# Mutating a nanobody against ThiS

The nanobody covered a mixed surface on ThiS, a thiamine biosynthesis protein from Gammaproteobacteria. The site combined acidic side chains, a small polar loop and a hydrophobic stretch running from the last strand into the glycine-rich tail.

Target sequence: MDKIEFILNDKEELIEQNSSLLLLIKRKKIQERNIAIEVNQKIIPKSEWNDFKIKQNDIIEVVTAIGGG

Starting nanobody: QVQLQESGGGLVQAGGSLRLSCAASGNTFSIDRYGWYRQAPGKERELVASITSKGYAYYADSVKGRFTISRDNAKNTVYLQMNSLKPEDTAVYYCAARDRDYVYDGSYNQPGYRYWGQGTQVTVSS

Here is the predicted structure of the unmutated complex.
């Protein structure tokens, strides 16, 4: 079984093991402008999204970013 | 708008247990997340655990497996059950709450926790 469970915007989700935040963003068609991504209470910079691997039970939230991001 | 009142702190021997409570009052419908933070003397405040409105919990590695966060929505109360306590857990513990409409402003830490309790002291002796 190669899928993991995690939370996106307070909803249960599944994704393949070793998937990146960037893959999640593209698959869910999340608009990338004026947002920040929070994983487990920590903001992950956009430059790290492709390298950040989602883990089992991660709590991920897409939040609005003020001041142009 | 939202007030948070912690209770349950105290002195306990290493290996012991404590249960902290955080009673929330005011306009609590706006809250999408509660957290427990702690601050030891001379150290920065650090996240211990958080819980979403639907009950999904996150734990810092240092407490995982020993601490459990939970909430009782009918009582507007959040709990931190602390088991297998160590002297390193000695700190002031703070309850915090974040509004559903939080907007990230580029600040580094404590992402959007607007409301804070006064803190409750936990002291673990060997």
């Amino acid at each position: 079984m190669d899928k993991i469970e995690f939370i996106l915007n307070d909803k249960e989700e599944l994704i393949e093991q070793n998937s990146s935040l960037l893959l999640l963003i593209k698959r869910k068609k999340i608009q990338e402008r004026n947002i920040a991504i929070e994983v487990n209470q920590k903001i992950i910079p956009k430059s790290e999204w492709n390298d950040f691997k989602i883990k089992q039970n991660d709590i991920i939230e897409v939040v609005t970013a003020i001041g142009g991001g | 708008q939202v007030q948070l009142q912690e209770s349950g702190g105290g002195l306990v021997q290493a290996g012991g247990s404590l249960r902290l409570s955080c009673a929330a009052s005011g306009n609590t419908f706006s809250i999408d997340r509660y957290g427990w933070y702690r601050q030891a003397p001379g150290k920065e405040r650090e996240l211990v655990a958080s819980i979403t409105s639907k009950g999904y919990a996150y734990y810092a590695d240092s407490v995982k497996g020993r601490f459990t966060i939970s909430r009782d929505n009918a009582k507007n109360t959040v709990y931190l059950q602390m088991n297998s306590l160590k002297p390193e857990d000695t700190a002031v513990y703070y309850c915090a709450a974040r509004d559903r409409d939080y907007v990230y402003d580029g600040s580094y830490n404590q992402p959007g926790y607007r409301y804070w309790g006064q803190g409750t002291q936990v002291t673990v002796s060997s």

All structures and binding outcomes here were predicted by computer, and none came from an experiment. Numbering is sequential along each chain and follows no antibody scheme. Each variant was made from, and compared with, the best design up to that point, called the working design.

## Y56H

Binder Y56, in CDR2, rested against target I7, D10 and E12 and hydrogen-bonded to E12. Histidine was predicted to be tolerated, with no real change, so the working design kept tyrosine.

H56 still touched target I7 and D10 and moved its hydrogen bond to D10. Another flat ring with a polar edge could apparently do much the same job.

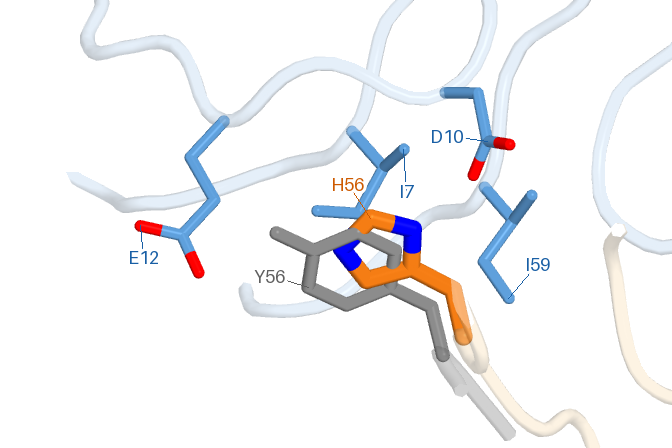
Y56H beside target I7, D10 and E12, with the old side chain in gray, the new one in orange and target residues in blue. Only one of the repeated predictions is pictured each time, with dashes for its possible hydrogen bonds; the discussion ignores those that don't recur across predictions.

## Y56I/Y104P

This variant replaced the same CDR2 tyrosine along with Y104 in CDR3, which touched target A36, I43 and A65 and made backbone hydrogen bonds with T64 and I66. The pair was predicted to be very damaging and was dropped.

No reliable binding pose emerged. Proline lacks a backbone NH and might have disrupted the backbone pairing, though either mutation could have been responsible.

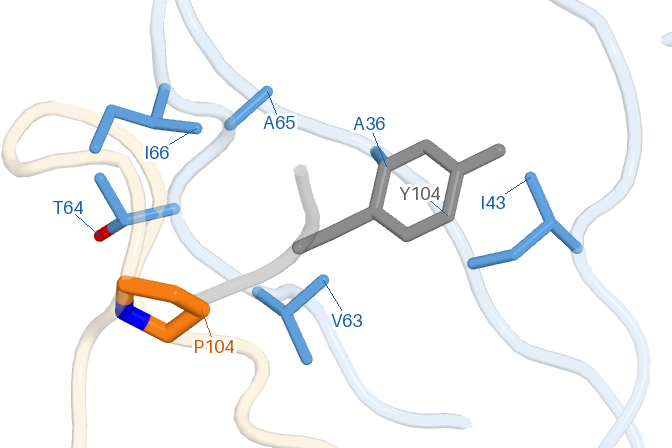
Y104P, overlaid on the earlier design's pose, with target A36, I43 and V63 to I66.

## T52I/R98Y

Binder T52 in CDR2 hydrogen-bonded to target D10, while R98 in CDR3 formed salt bridges with target E38 and E61. The double mutant was predicted to bind far worse and was discarded.

Its placement was uncertain. Both mutations removed partners for acidic side chains, a plausible cost that could not be divided between them.

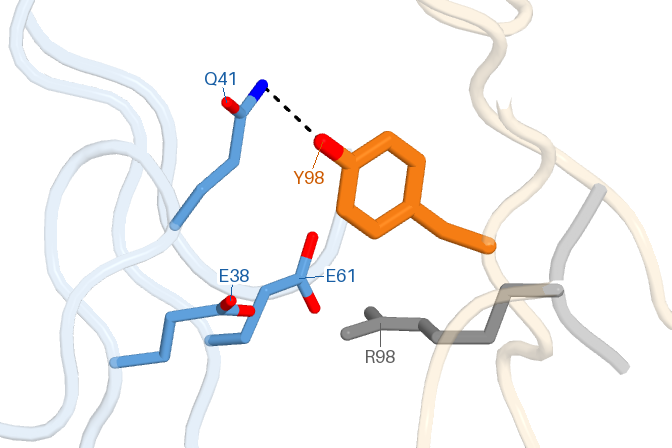
R98Y with target E38, Q41 and E61.

## Y56R/P111V

Arginine replaced the binder ring lying on target I7, D10 and E12, and valine replaced a CDR3 proline touching target Q41. The predicted effect was strongly negative, leaving the working design unchanged.

There was no trustworthy complex to inspect. Losing the ring, the proline's restraint on the loop, or both might have mattered.

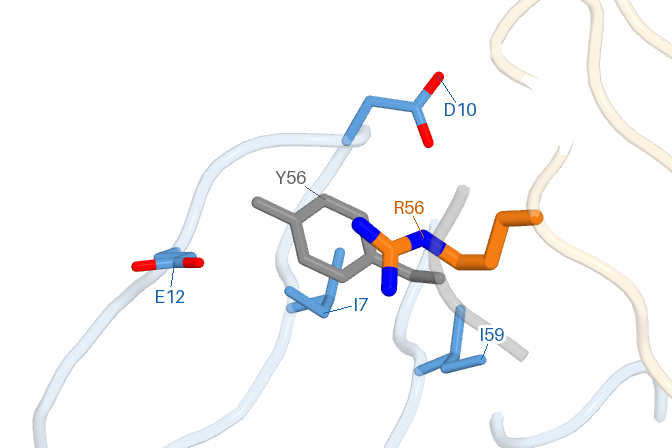
Y56R with target I7, D10, E12 and I59.

## D32K

Binder D32, in CDR1, sat close to another negative charge, target E61. Lysine was predicted to be advantageous, and this variant became the working design.

K32 made no persistent target contact, although binder Y108 now touched target P45. The likeliest explanation was relief of charge repulsion, since no new salt bridge appeared.

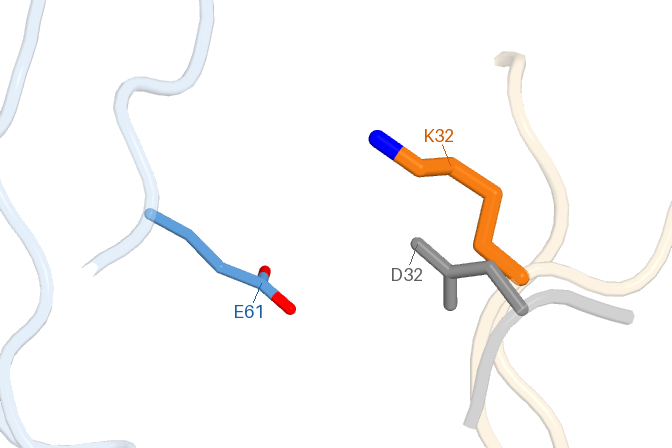
D32K with target E61.

## Y58G/G106Q

Binder Y58 in CDR2 leaned on target N40, whereas G106 in CDR3 had no lasting contact. This variant was predicted to bind more weakly and was not kept.

Q106 met target A65 and I66 and added a backbone hydrogen bond to I66. However, G58 only grazed target Q41, and binder Y108 and Y113 lost their packing against target P45 and Q41, respectively. Removing the Y58 ring may have outweighed the additions, but neither mutation was tested alone.

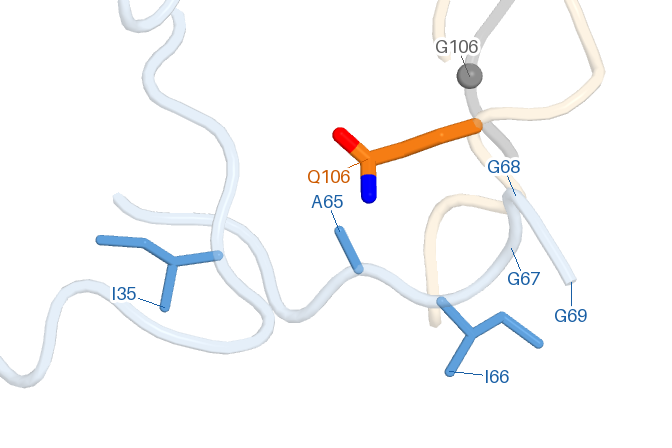
G106Q with target I35 and A65 to G69.

## Y56L/Y102T

Two binder tyrosines changed here: Y56, over target I7, D10 and E12, and Y102 in CDR3, against target V63. Together the mutations were predicted to diminish binding sharply, and neither was retained.

The nanobody had no dependable pose. Lost aromatic packing was a reasonable guess, with the share of each site unknown.

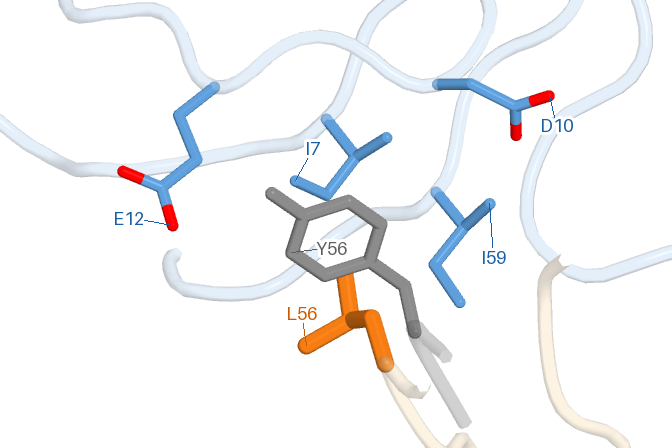
Y56L with target I7, D10, E12 and I59.

## Y104S

Binder Y104, which lay among target A36, I43 and A65 and paired with the T64 and I66 backbone, was now changed alone. Serine was predicted to be highly damaging, so tyrosine stayed.

No convincing complex was obtained. Serine can make the same backbone hydrogen bonds, which suggested that the large side chain itself helped anchor CDR3.

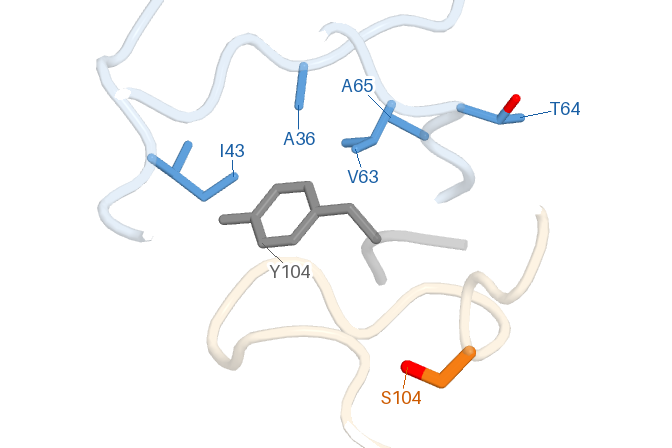
Y104S, overlaid on the earlier design's pose, with target A36, I43 and V63 to A65.

## S50Q

In the working design, the small CDR2 residue S50 hydrogen-bonded to target Q41. With glutamine there, the nanobody was predicted to bind much more weakly, and the mutation was rejected.

Q50 merely brushed target N40, Q41 and I59. Binder T52 gained contact with target I59, but binder R33 stopped packing against Q41. The longer side chain probably fitted poorly among the residues surrounding target Q41.

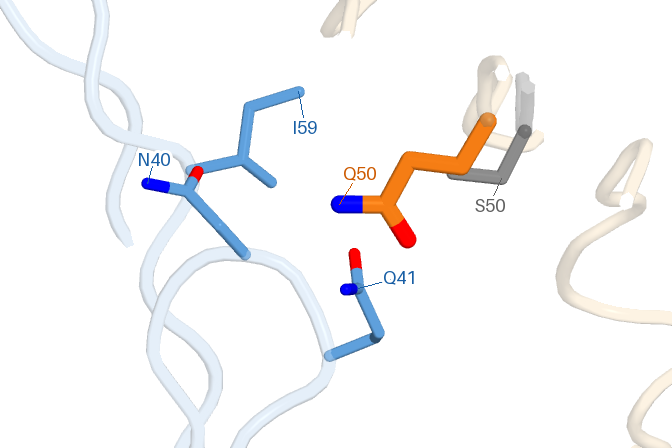
S50Q with target N40, Q41 and I59.

## S53F/G106L

Binder S53 in CDR2 hydrogen-bonded to target D10, and binder G106 still lacked a steady partner. This pair was predicted to boost binding greatly and joined D32K in the working design.

F53 held target D10 through a backbone hydrogen bond. L106 settled against target A65 and paired its backbone with I66. Nearby, binder Y104 gave up target A36 for contact with V63 and a hydrogen bond to E38, while binder Y102 and Y108 lost their contacts with target V63 and P45. A better seating of CDR3 on the hydrophobic stretch seemed likely, although F53 could also have contributed.

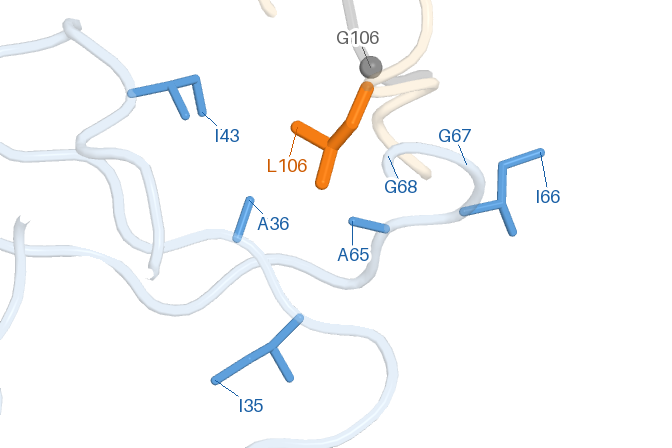
G106L with target I35, A36, I43 and A65 to G68.

## Y56K

This single mutation put a flexible, positive side chain where binder Y56 had covered target I7, D10 and E12. The predicted effect was large and negative, and tyrosine was retained.

K56 touched target I7 and formed a salt bridge with E12, but no longer contacted D10. Binder S50 and Y113 lost packing against target Q41, though Y58 gained it. Given the histidine result, a ring seemed to matter more here than complementary charge.

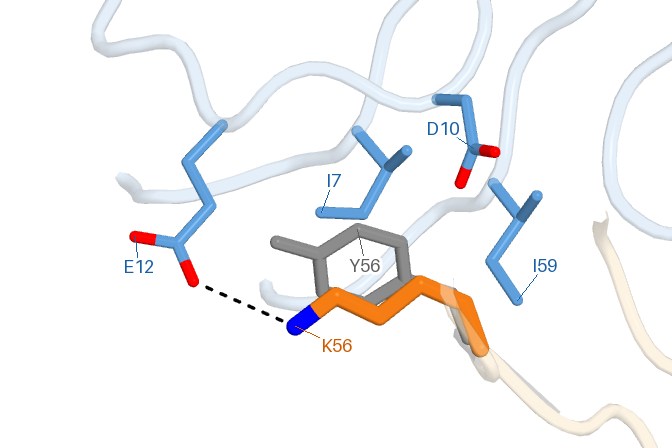
Y56K with target I7, D10, E12 and I59.

## L106H

Binder L106 lay against target A65, with its backbone bonded to I66. The histidine variant was predicted to bind worse, so leucine remained.

H106 preserved both interactions and also reached target G67 and G68. Binder Y102 regained target V63, while Y104 returned to target A36 and lost E38 and V63. Glutamine, leucine and histidine all made the backbone bond, so leucine's advantage over histidine probably came from its aliphatic side chain or its influence on Y104.

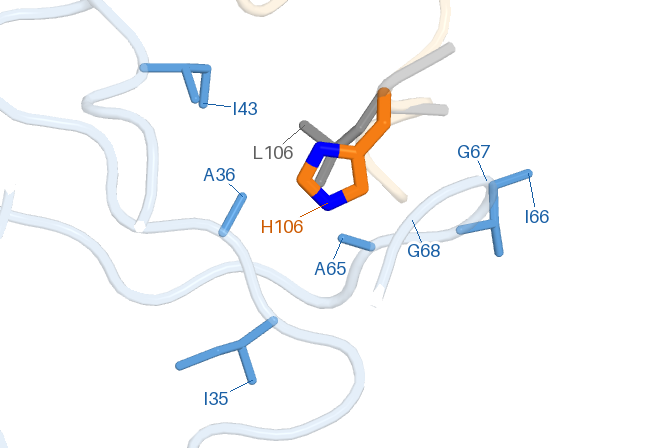
L106H with target I35, A36, I43 and A65 to G68.

## R98E

This mutation reversed the charge of the binder arginine bridging target E38 and E61. It was predicted to be severely damaging and was set aside.

No credible pose remained. Glutamate presumably turned attraction into repulsion, consistent with the earlier variant that also removed this arginine.

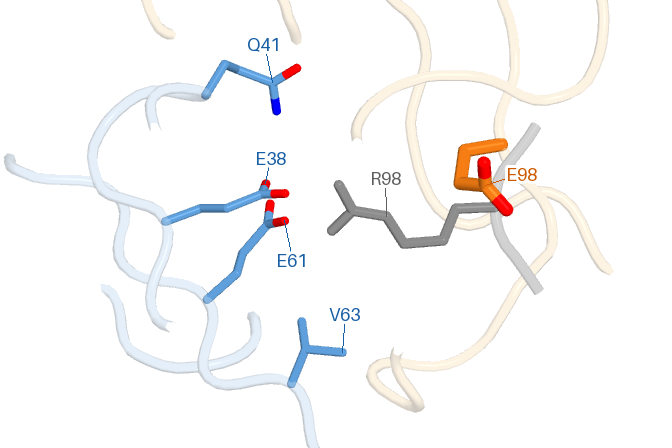
R98E with target E38, Q41, E61 and V63.

## R33V

Binder R33 in CDR1 lay along target Q41 and formed a salt bridge with E61. Valine was predicted to diminish binding greatly, and the working design kept arginine.

V33 hardly reached either partner. Binder Y104 also lost target E38 and V63, and Y113 lost its packing against target Q41. Both the length and the charge of arginine appeared useful.

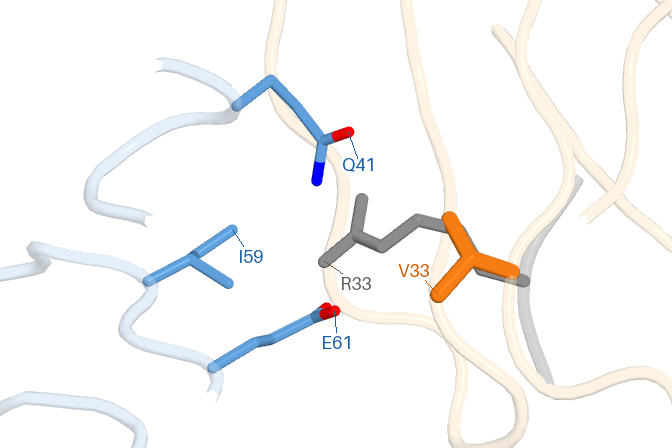
R33V with target Q41, I59 and E61.

## K54R/V103S

Binder K54 in CDR2 touched target D10 and bonded to it through the backbone, while V103 in CDR3 rested on target T64, A65 and I66. The predicted effect was negative, and neither mutation was carried forward.

R54 kept those interactions and added a hydrogen bond to the D10 backbone. S103 lost target A65, and binder Y104 lost target E38, V63 and A65 while regaining A36. Poorer CDR3 packing was a plausible cause, though the mutations were not separated.

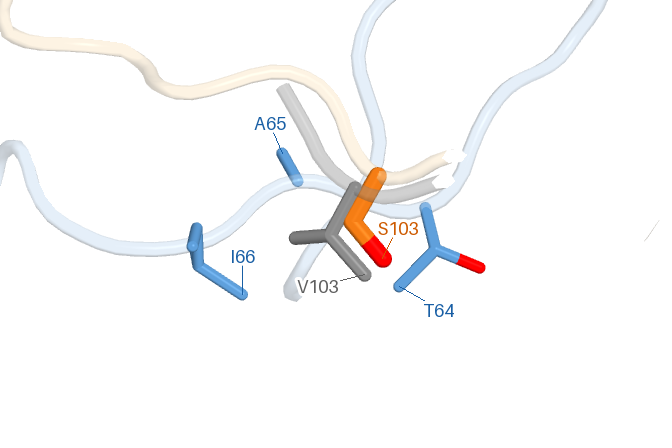
V103S with target T64, A65 and I66.

## A57T/Y113K

Binder A57 in CDR2 only skimmed target I59, whereas Y113 in CDR3 both packed against and hydrogen-bonded to target Q41. This variant was predicted to bind far more weakly and was dropped.

Its binding geometry was unresolved. Losing the tyrosine was the more obvious suspect, but crowding by threonine could not be excluded.

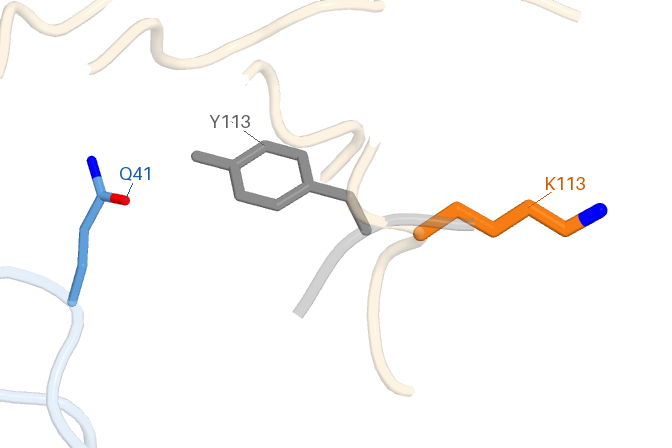
Y113K with target Q41.

## D32K/S53F/G106L and what ThiS wants

The best design overall carried D32K/S53F/G106L. It was predicted to bind far more tightly than the starting nanobody, with a confidently modelled interface.

Final sequence: QVQLQESGGGLVQAGGSLRLSCAASGNTFSIKRYGWYRQAPGKERELVASITFKGYAYYADSVKGRFTISRDNAKNTVYLQMNSLKPEDTAVYYCAARDRDYVYDLSYNQPGYRYWGQGTQVTVSS

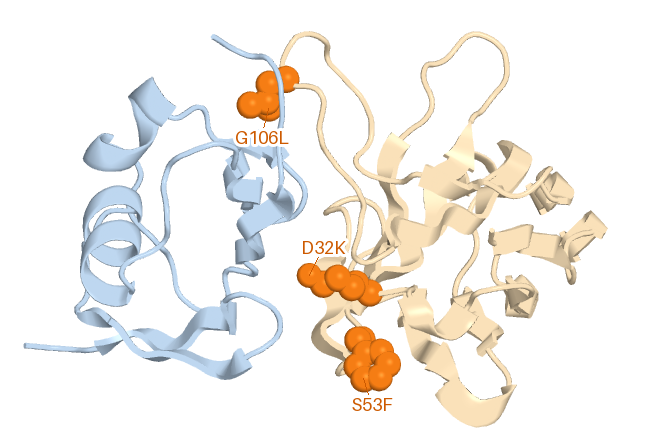
The final complex, with ThiS in pale blue, the nanobody in pale orange and the D32K/S53F/G106L side chains as orange spheres.

Opposite target E38 and E61, the predictions favored long, positive side chains at binder positions 33 and 98, and lysine over aspartate at 32. Along target V63 to I66, they favored backbone pairing supported by tyrosine at binder position 104, leucine at 106 and, less certainly, valine at 103.

Over target I7, D10 and E12, binder position 56 did best with a polar ring, either tyrosine or histidine. Around target Q41, the predictions favored a small residue at binder position 50. Keeping binder Y58 and Y113 also looked prudent, although that evidence, like the case for F53, came only from paired mutations.

The predictions argued against placing acids near the target's glutamates, removing the anchoring rings or lengthening the side chain at position 50. An added salt bridge or hydrogen bond was no guarantee of better predicted binding when existing packing was lost.